# Mutations in a nanobody designed against UPF0122 protein Teth39_1278

The target was UPF0122 protein Teth39_1278 from Thermoanaerobacter pseudethanolicus.

Target sequence: MDDDFLFMTLLYDFYGALLTDKQREIFEMYYLNDYSLGEISELLDISRQGVYDTLKRAESSLEFFEEKLGLVKRHQEIMNKLDKIKKGIEIIRERERDPEILKIIEEIAREIEELNP

Starting nanobody, numbered sequentially along the chain: AVQLQASGGGFVQPGGSLRLSCAASGFTSSISVMGWFRQAPGKEREFVSYIRVSNGLTYYEDSVKGRFTISRDNSKNTVYLQMNSLRAEDTATYYCAATEISTREADWYDYWGQGTQVTVSS

Backbone model:
């Protein structure tokens, strides 16, 4: 993953429940709903410094949770491994002729797809 | 105090390449991103790209995506902007900047370097 905004939303998916209500509100407005920081300041009637400090704390908390728990990193590692397995299964499927083995291969592919929708 | 020094600007023909550097000193652990902005004469300062210091993730303005690459040398506290396939509209003064939150908005960057001129002309 190269895109920082997408990474921040992924962190939020895993850890957003651990943020304060204020942090979640401002984070969602900025990252999920595409409000500018100035618009957030006006809409919530809080100072520009208040928006800045709240986002800074939210981002720091999300990064801290990932540093300690590693759930996003683990998720990405699992997805990468599943992708490699999926590619390997496709190669085997293309070369296999035994209907009973092909049935097993299709079940494995289905299980992989359920893990990586 | 955080100080940023941009360098590497110059004259180049369309289709050419340049690499900008931004050396940072006095850097605090609170700095979250370093980035590049540009400003052409008579225009507003425009976001180009940033890189997150902690993990190297990046964000690019659509018009430069695929042509520009931001990177960081962790050992030297230096950020680079590799600019390829340059066009006349890339002509601008380029500024290095740093801040404590992920943002594309110049008003929310705390620290700014002096500009370096990039001119793309045949």

All structures and changes in binding were computed, not measured.

Trial 1. Mutating leucine 57 to serine, in the binder's CDR2, spared predicted affinity for the target. Leu57 had rested against target Asp2, Asp4 and Phe7, whereas Ser57 lay against Asp3 and Asp4 and hydrogen-bonded to the latter. Binder Arg52 and Asn55 took over the contact with Phe7, which may have offset the loss of the larger side chain. The parent sequence was retained.

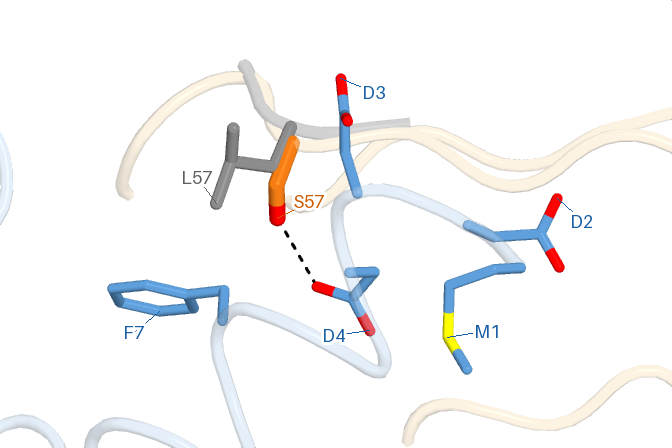
Leucine 57 (gray) to serine (orange), with target Met1, Asp2, Asp3, Asp4 and Phe7 in blue. The close-ups each come from a single predicted structure, whose polar contacts are dashed; the text goes by what most predictions agree on, which may be fewer bonds.

Trial 2. Modelled binding after mutation of glutamate 100 to tryptophan, in CDR3, fell far below that of the parent sequence. Glu100 had formed a salt bridge with target Lys56 and lain against target Tyr52, to which its backbone also hydrogen-bonded. The mutant could not be placed reliably on the target and was discarded. Lost charge pairing and added bulk were both plausible causes.

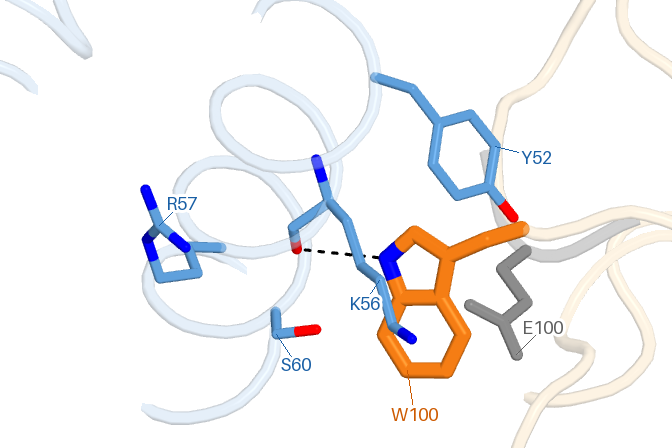
Glutamate 100 to tryptophan, with target Tyr52, Lys56, Arg57 and Ser60.

Trial 3. Together, serine 30 to aspartate (CDR1), serine 54 to lysine (CDR2), aspartate 107 to glutamate and aspartate 110 to glutamine (both CDR3) were predicted to leave the binder about as potent as the parent sequence. Asp30 and Glu107 formed salt bridges with target Lys56 and Arg48, respectively, and Gln110 preserved a hydrogen bond to target Tyr52. Lys54, however, only grazed target Glu63, to which Ser54 had hydrogen-bonded. Gains and losses may have cancelled, and the set was not adopted.

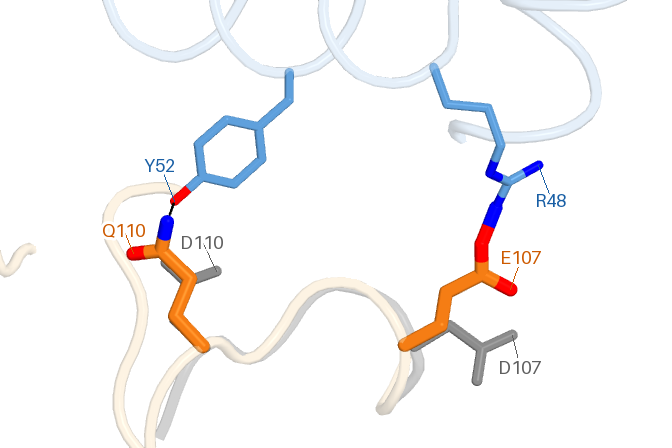
Aspartate 110 to glutamine and aspartate 107 to glutamate, with target Arg48 and Tyr52.

Trial 4. Following mutation of tryptophan 108 to phenylalanine, in CDR3, the complex showed impaired binding in the model. Trp108 had covered target Leu37, Arg48, Val51 and Tyr52, and the smaller ring no longer reached Val51. Reduced coverage of this largely nonpolar patch may have been responsible, although binder Ser54 also lost its hydrogen bond to target Glu63. Tryptophan was kept.

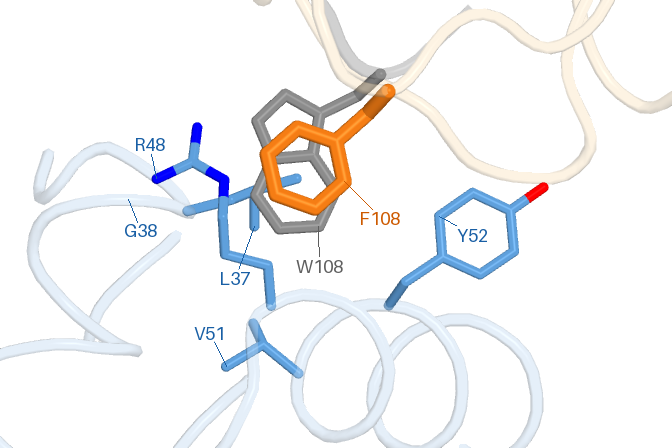
Tryptophan 108 to phenylalanine, with target Leu37, Gly38, Arg48, Val51 and Tyr52.

Trial 5. The tryptophan 108 to tyrosine mutation compromised predicted affinity. Like phenylalanine, Tyr108 met target Leu37, Arg48 and Tyr52 but missed Val51. Its hydroxyl gained no hydrogen bond to the target and apparently offered nothing to replace the reach of the indole. The parent sequence stood.

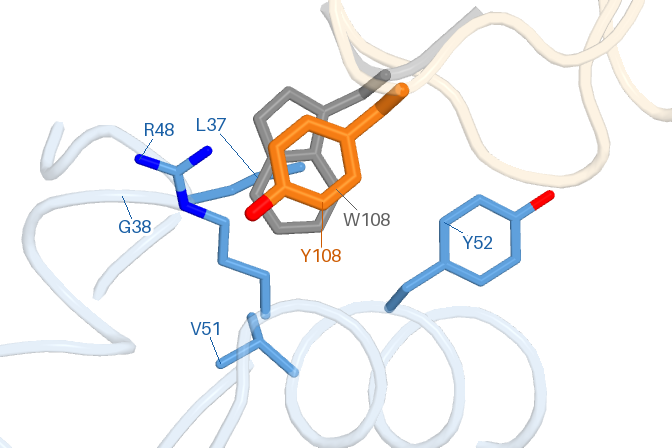
Tryptophan 108 to tyrosine, with target Leu37, Gly38, Arg48, Val51 and Tyr52.

Trial 6. Per the model, binding after mutation of tryptophan 108 to isoleucine declined relative to the parent sequence. The branched side chain held target Leu37 and Tyr52 but gave up Arg48 and Val51, and binder Glu105 lost its hydrogen bond to the Leu37 backbone. Hydrophobic character alone thus seemed insufficient here, and the mutation was dropped.

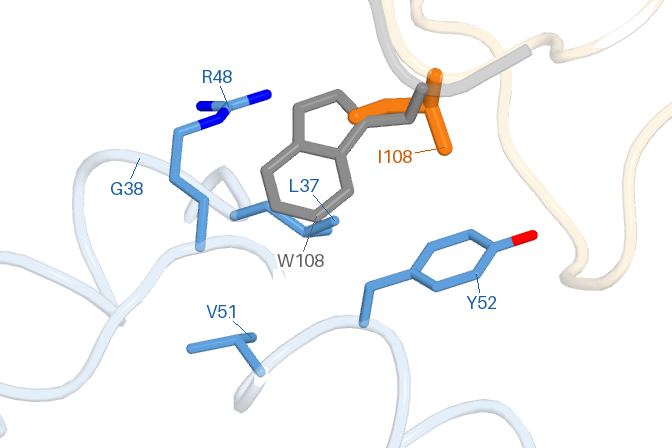
Tryptophan 108 to isoleucine, with target Leu37, Gly38, Arg48, Val51 and Tyr52.

Trial 7. Changing threonine 99 to methionine, in CDR3, was predicted to render the binder far less potent than the parent sequence. Thr99 had hydrogen-bonded to target Tyr52, and methionine is longer and has no hydroxyl. The position may need a small polar residue, but the modelled complex was too uncertain to show what had been disrupted. Threonine was retained.

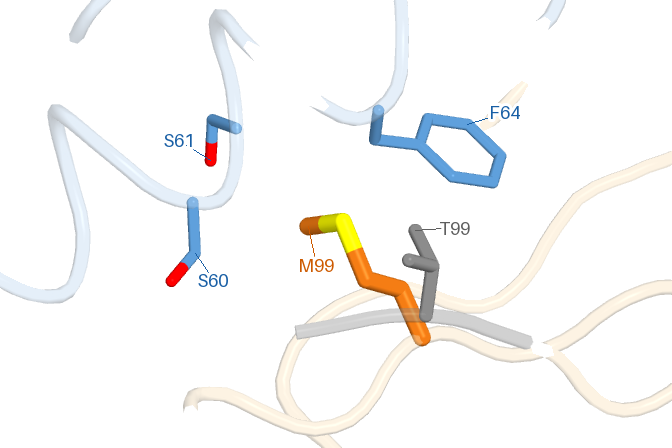
Threonine 99 to methionine, with the parent binder laid onto the new pose beside target Ser60, Ser61 and Phe64.

Trial 8. Following mutation of serine 102 to methionine, in CDR3, computed binding was severely impaired. Ser102 had hydrogen-bonded to target Asp4 and Tyr31 through its side chain, and to Tyr30 and Glu59 through its backbone. No dependable arrangement emerged for the mutant, possibly because a long nonpolar side chain could neither fit this polar site nor replace the hydroxyl. The mutation was rejected.

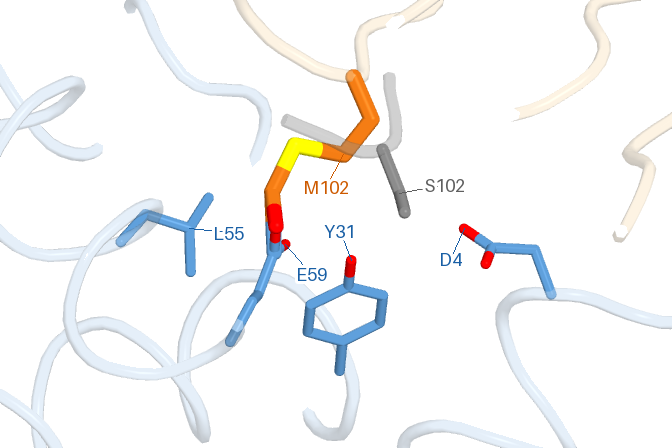
Serine 102 to methionine, with target Asp4, Tyr31, Leu55 and Glu59.

Trial 9. The combination of serine 54 to lysine, asparagine 55 to glycine and leucine 57 to serine in CDR2 with aspartate 110 to glutamine in CDR3 boosted predicted affinity. Position 54 exchanged a hydrogen bond to target Glu63 for a salt bridge with Glu67, a pairing suited to a long, positive side chain. Gly55 gave up a marginal contact with target Phe7, while Ser57 lay against that ring and hydrogen-bonded to target Asp4. Gln110 maintained the hydrogen bond to target Tyr52. The gain could not be assigned to any one mutation, and all four entered the parent sequence.

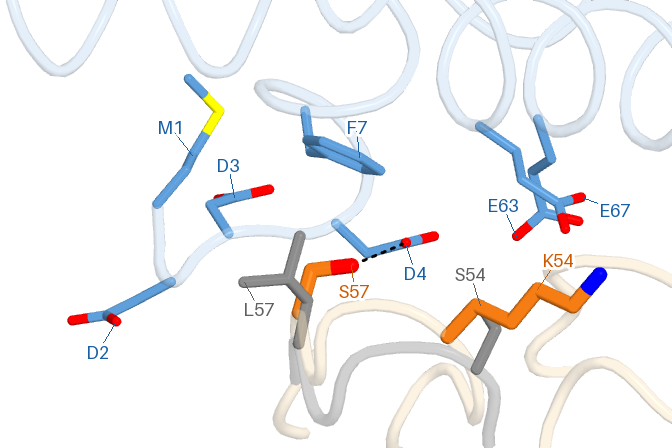
Leucine 57 to serine and serine 54 to lysine, with target residues including Asp4, Phe7, Glu63 and Glu67.

Trial 10. Modelled binding after mutation of serine 57 to tyrosine stayed about level with the new parent sequence. The ring spread over target Met1 and Asp2 as well as Asp4 and Phe7, but the serine's hydrogen bond to Asp4 was lost. Broader packing may have balanced that loss. Binder Trp108 also regained target Val51, which it had ceased to contact in this parent, while binder Gln110 lost its hydrogen bond to target Tyr52. Serine was kept.

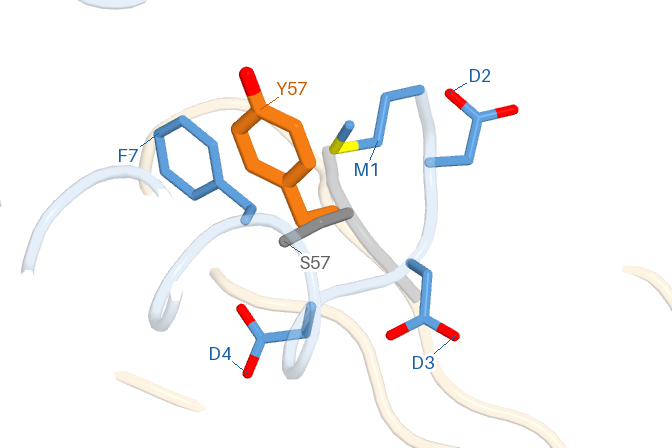
Serine 57 to tyrosine, with target Met1, Asp2, Asp3, Asp4 and Phe7.

Trial 11. Changing tyrosine 59 to isoleucine, in CDR2, was expected to leave the binder about as potent as the parent sequence. Ile59 preserved the contact with target Phe5 and added one with Asp4, suggesting that an aliphatic side chain could serve as well as a ring against Phe5. Elsewhere, the salt bridge from binder Lys54 to target Glu67 disappeared amid other shifts, at no evident net cost. The mutation was not carried forward.

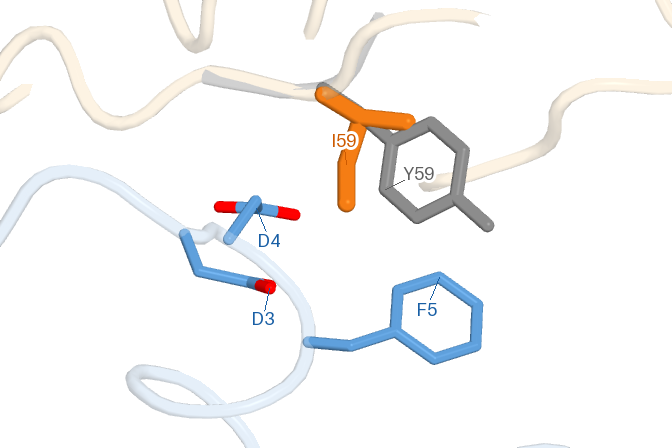
Tyrosine 59 to isoleucine, with target Asp3, Asp4 and Phe5.

Trial 12. Following mutation of arginine 104 to asparagine, in CDR3, the complex showed weaker predicted binding. Arg104 had formed a salt bridge with Asp34 in a target loop, whereas the shorter, neutral Asn104 merely brushed target Tyr30. Loss of the charge pair was the simplest explanation, although CDR2 backbone contacts with the target's N-terminus also shifted. Arginine was retained.

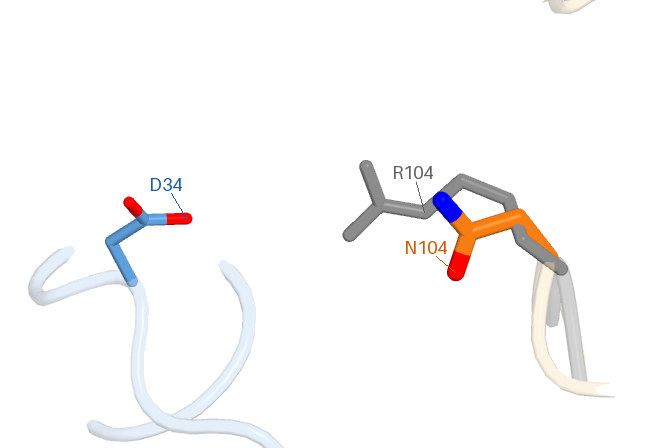
Arginine 104 to asparagine, with target Asp34.

Trial 13. The aspartate 107 to glutamate mutation slightly raised predicted affinity. Asp107 had made no persistent contact with the target, but Glu107 formed a salt bridge with target Arg48, and no other contacts changed. The extra methylene probably brought the carboxylate within reach. The same bridge had appeared in trial 3, where the accompanying mutations may have masked a small benefit. Glu107 joined the parent sequence.

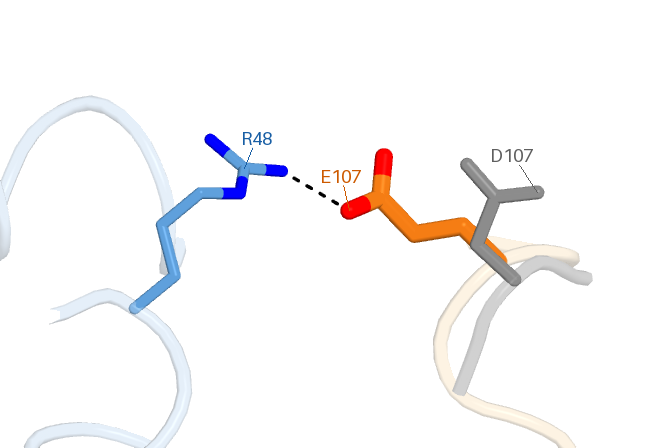
Aspartate 107 to glutamate, with target Arg48.

Trial 14. Per the model, binding after mutation of serine 30 to aspartate moved neither up nor down appreciably. Ser30 had no stable partner on the target, whereas Asp30 lay against target Lys56 and formed a salt bridge with it. That lysine was already paired with binder Glu100, so another carboxylate may have added little beyond the cost of shedding its bound water. The parent sequence was unchanged.

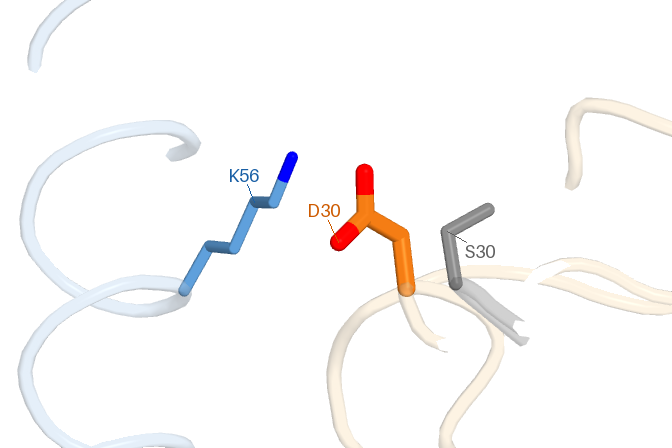
Serine 30 to aspartate, with target Lys56.

Trial 15. Changing valine 53 to lysine, in CDR2, was predicted to render the binder slightly more potent than the parent sequence. Neither residue made lasting contact with the target. Nearby, binder Lys54 settled against target Glu63, while binder Arg52 traded its salt bridge with target Asp4 for packing. These shifts did not clearly explain the gain, although added positive charge may have suited the acidic surface facing CDR2. Lys53 was carried forward.

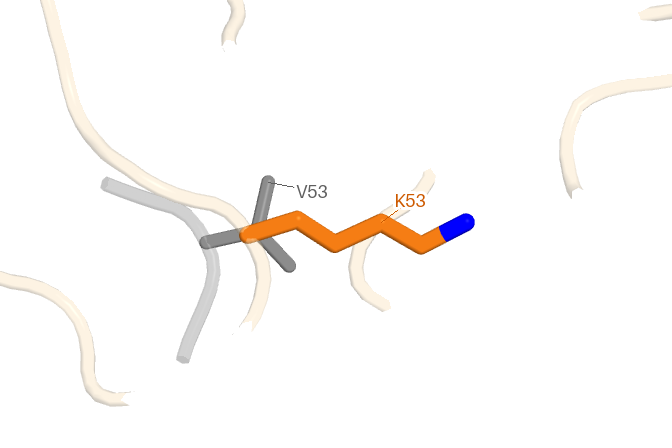
Valine 53 to lysine, with no target residue close enough to be drawn.

Trial 16. Following mutation of tryptophan 108 to phenylalanine in the updated parent sequence, computed binding was essentially unchanged. Both rings contacted target Leu37, Arg48 and Tyr52. Unlike in trial 4, the parent's tryptophan had no contact with Val51 to lose, which may explain why the same mutation was now tolerated. New packing of binder Glu105 against Leu37 and binder Glu107 against Arg48 may also have compensated. Tryptophan was kept.

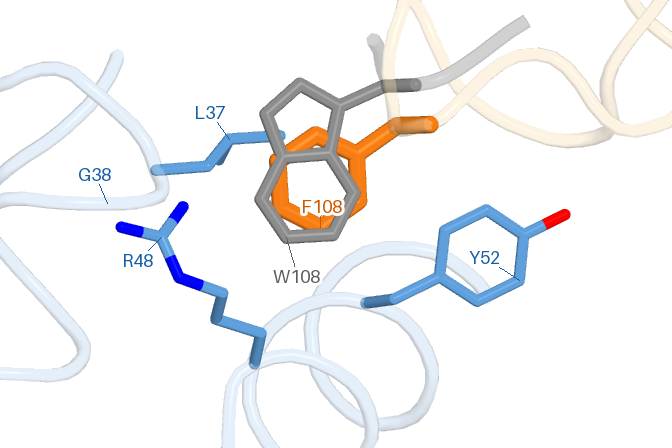
Tryptophan 108 to phenylalanine, with target Leu37, Gly38, Arg48 and Tyr52.

Trial 17. The serine 57 to lysine mutation left predicted affinity about the same. Lys57 stretched along target Met1, Asp2, Asp4 and Phe7, and replaced the hydrogen bond to Asp4 with one to the Met1 backbone. It formed no salt bridge despite the neighbouring aspartates, and the exchange appeared to be an even one. The mutation was not adopted.

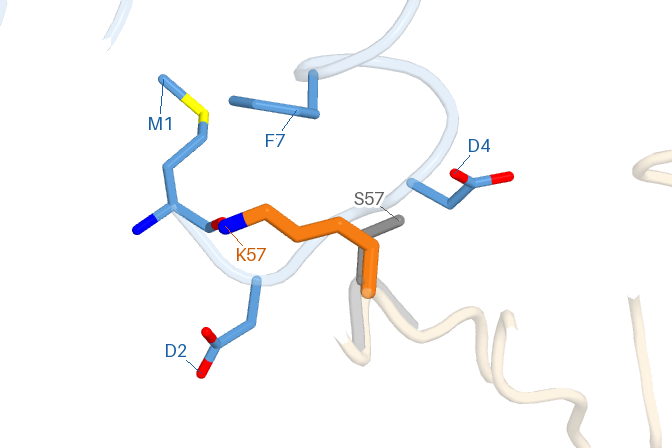
Serine 57 to lysine, with target Met1, Asp2, Asp4 and Phe7.

The best design overall was the parent sequence established in trial 15: AVQLQASGGGFVQPGGSLRLSCAASGFTSSISVMGWFRQAPGKEREFVSYIRKKGGSTYYEDSVKGRFTISRDNSKNTVYLQMNSLRAEDTATYYCAATEISTREAEWYQYWGQGTQVTVSS

It carried valine 53 to lysine, serine 54 to lysine, asparagine 55 to glycine, leucine 57 to serine, aspartate 107 to glutamate and aspartate 110 to glutamine. Its predicted binding was far better than that of the starting nanobody, and its interface was modelled with moderate confidence.

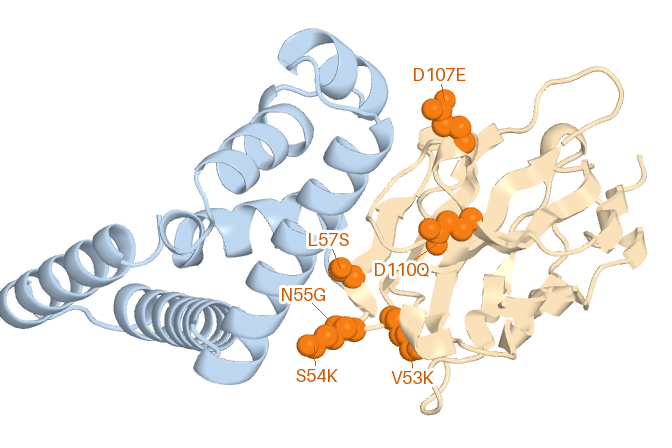
The final complex, with the target in pale blue, the binder in pale orange and side chains that differ from the start as orange spheres.

Overall, the predictions favored a binder whose CDR3 matched the target's polar groups closely. This meant small hydroxyl-bearing residues at binder positions 99 and 102, the first facing target Tyr52 and the second target Asp4 and Tyr31. It also meant complementary charges with enough reach: binder Glu100, Arg104 and Glu107 opposite target Lys56, Asp34 and Arg48, respectively. Binder position 108 was best served by an aromatic side chain over target Leu37, Arg48 and Tyr52. Tryptophan was the safest choice, since phenylalanine matched it only in the later parent.

In CDR2, binder Tyr50 and the Thr58 backbone held the target's N-terminal segment, and binder Arg52 paired with target Glu59 and Glu63, although none of these was tested by mutation. The predictions slightly favored lysine at position 53, and supported Lys54, Gly55 and Ser57 only as a group with CDR3 Gln110. Position 57 accepted varied side chains and position 59 accepted isoleucine, but extra contacts there, or an additional acid facing target Lys56, brought no clear gain. The changes to avoid, according to the model, were methionine at 99 or 102 and tryptophan at 100 above all, followed by loss of the positive charge at 104 and, in the starting background, a smaller side chain at 108.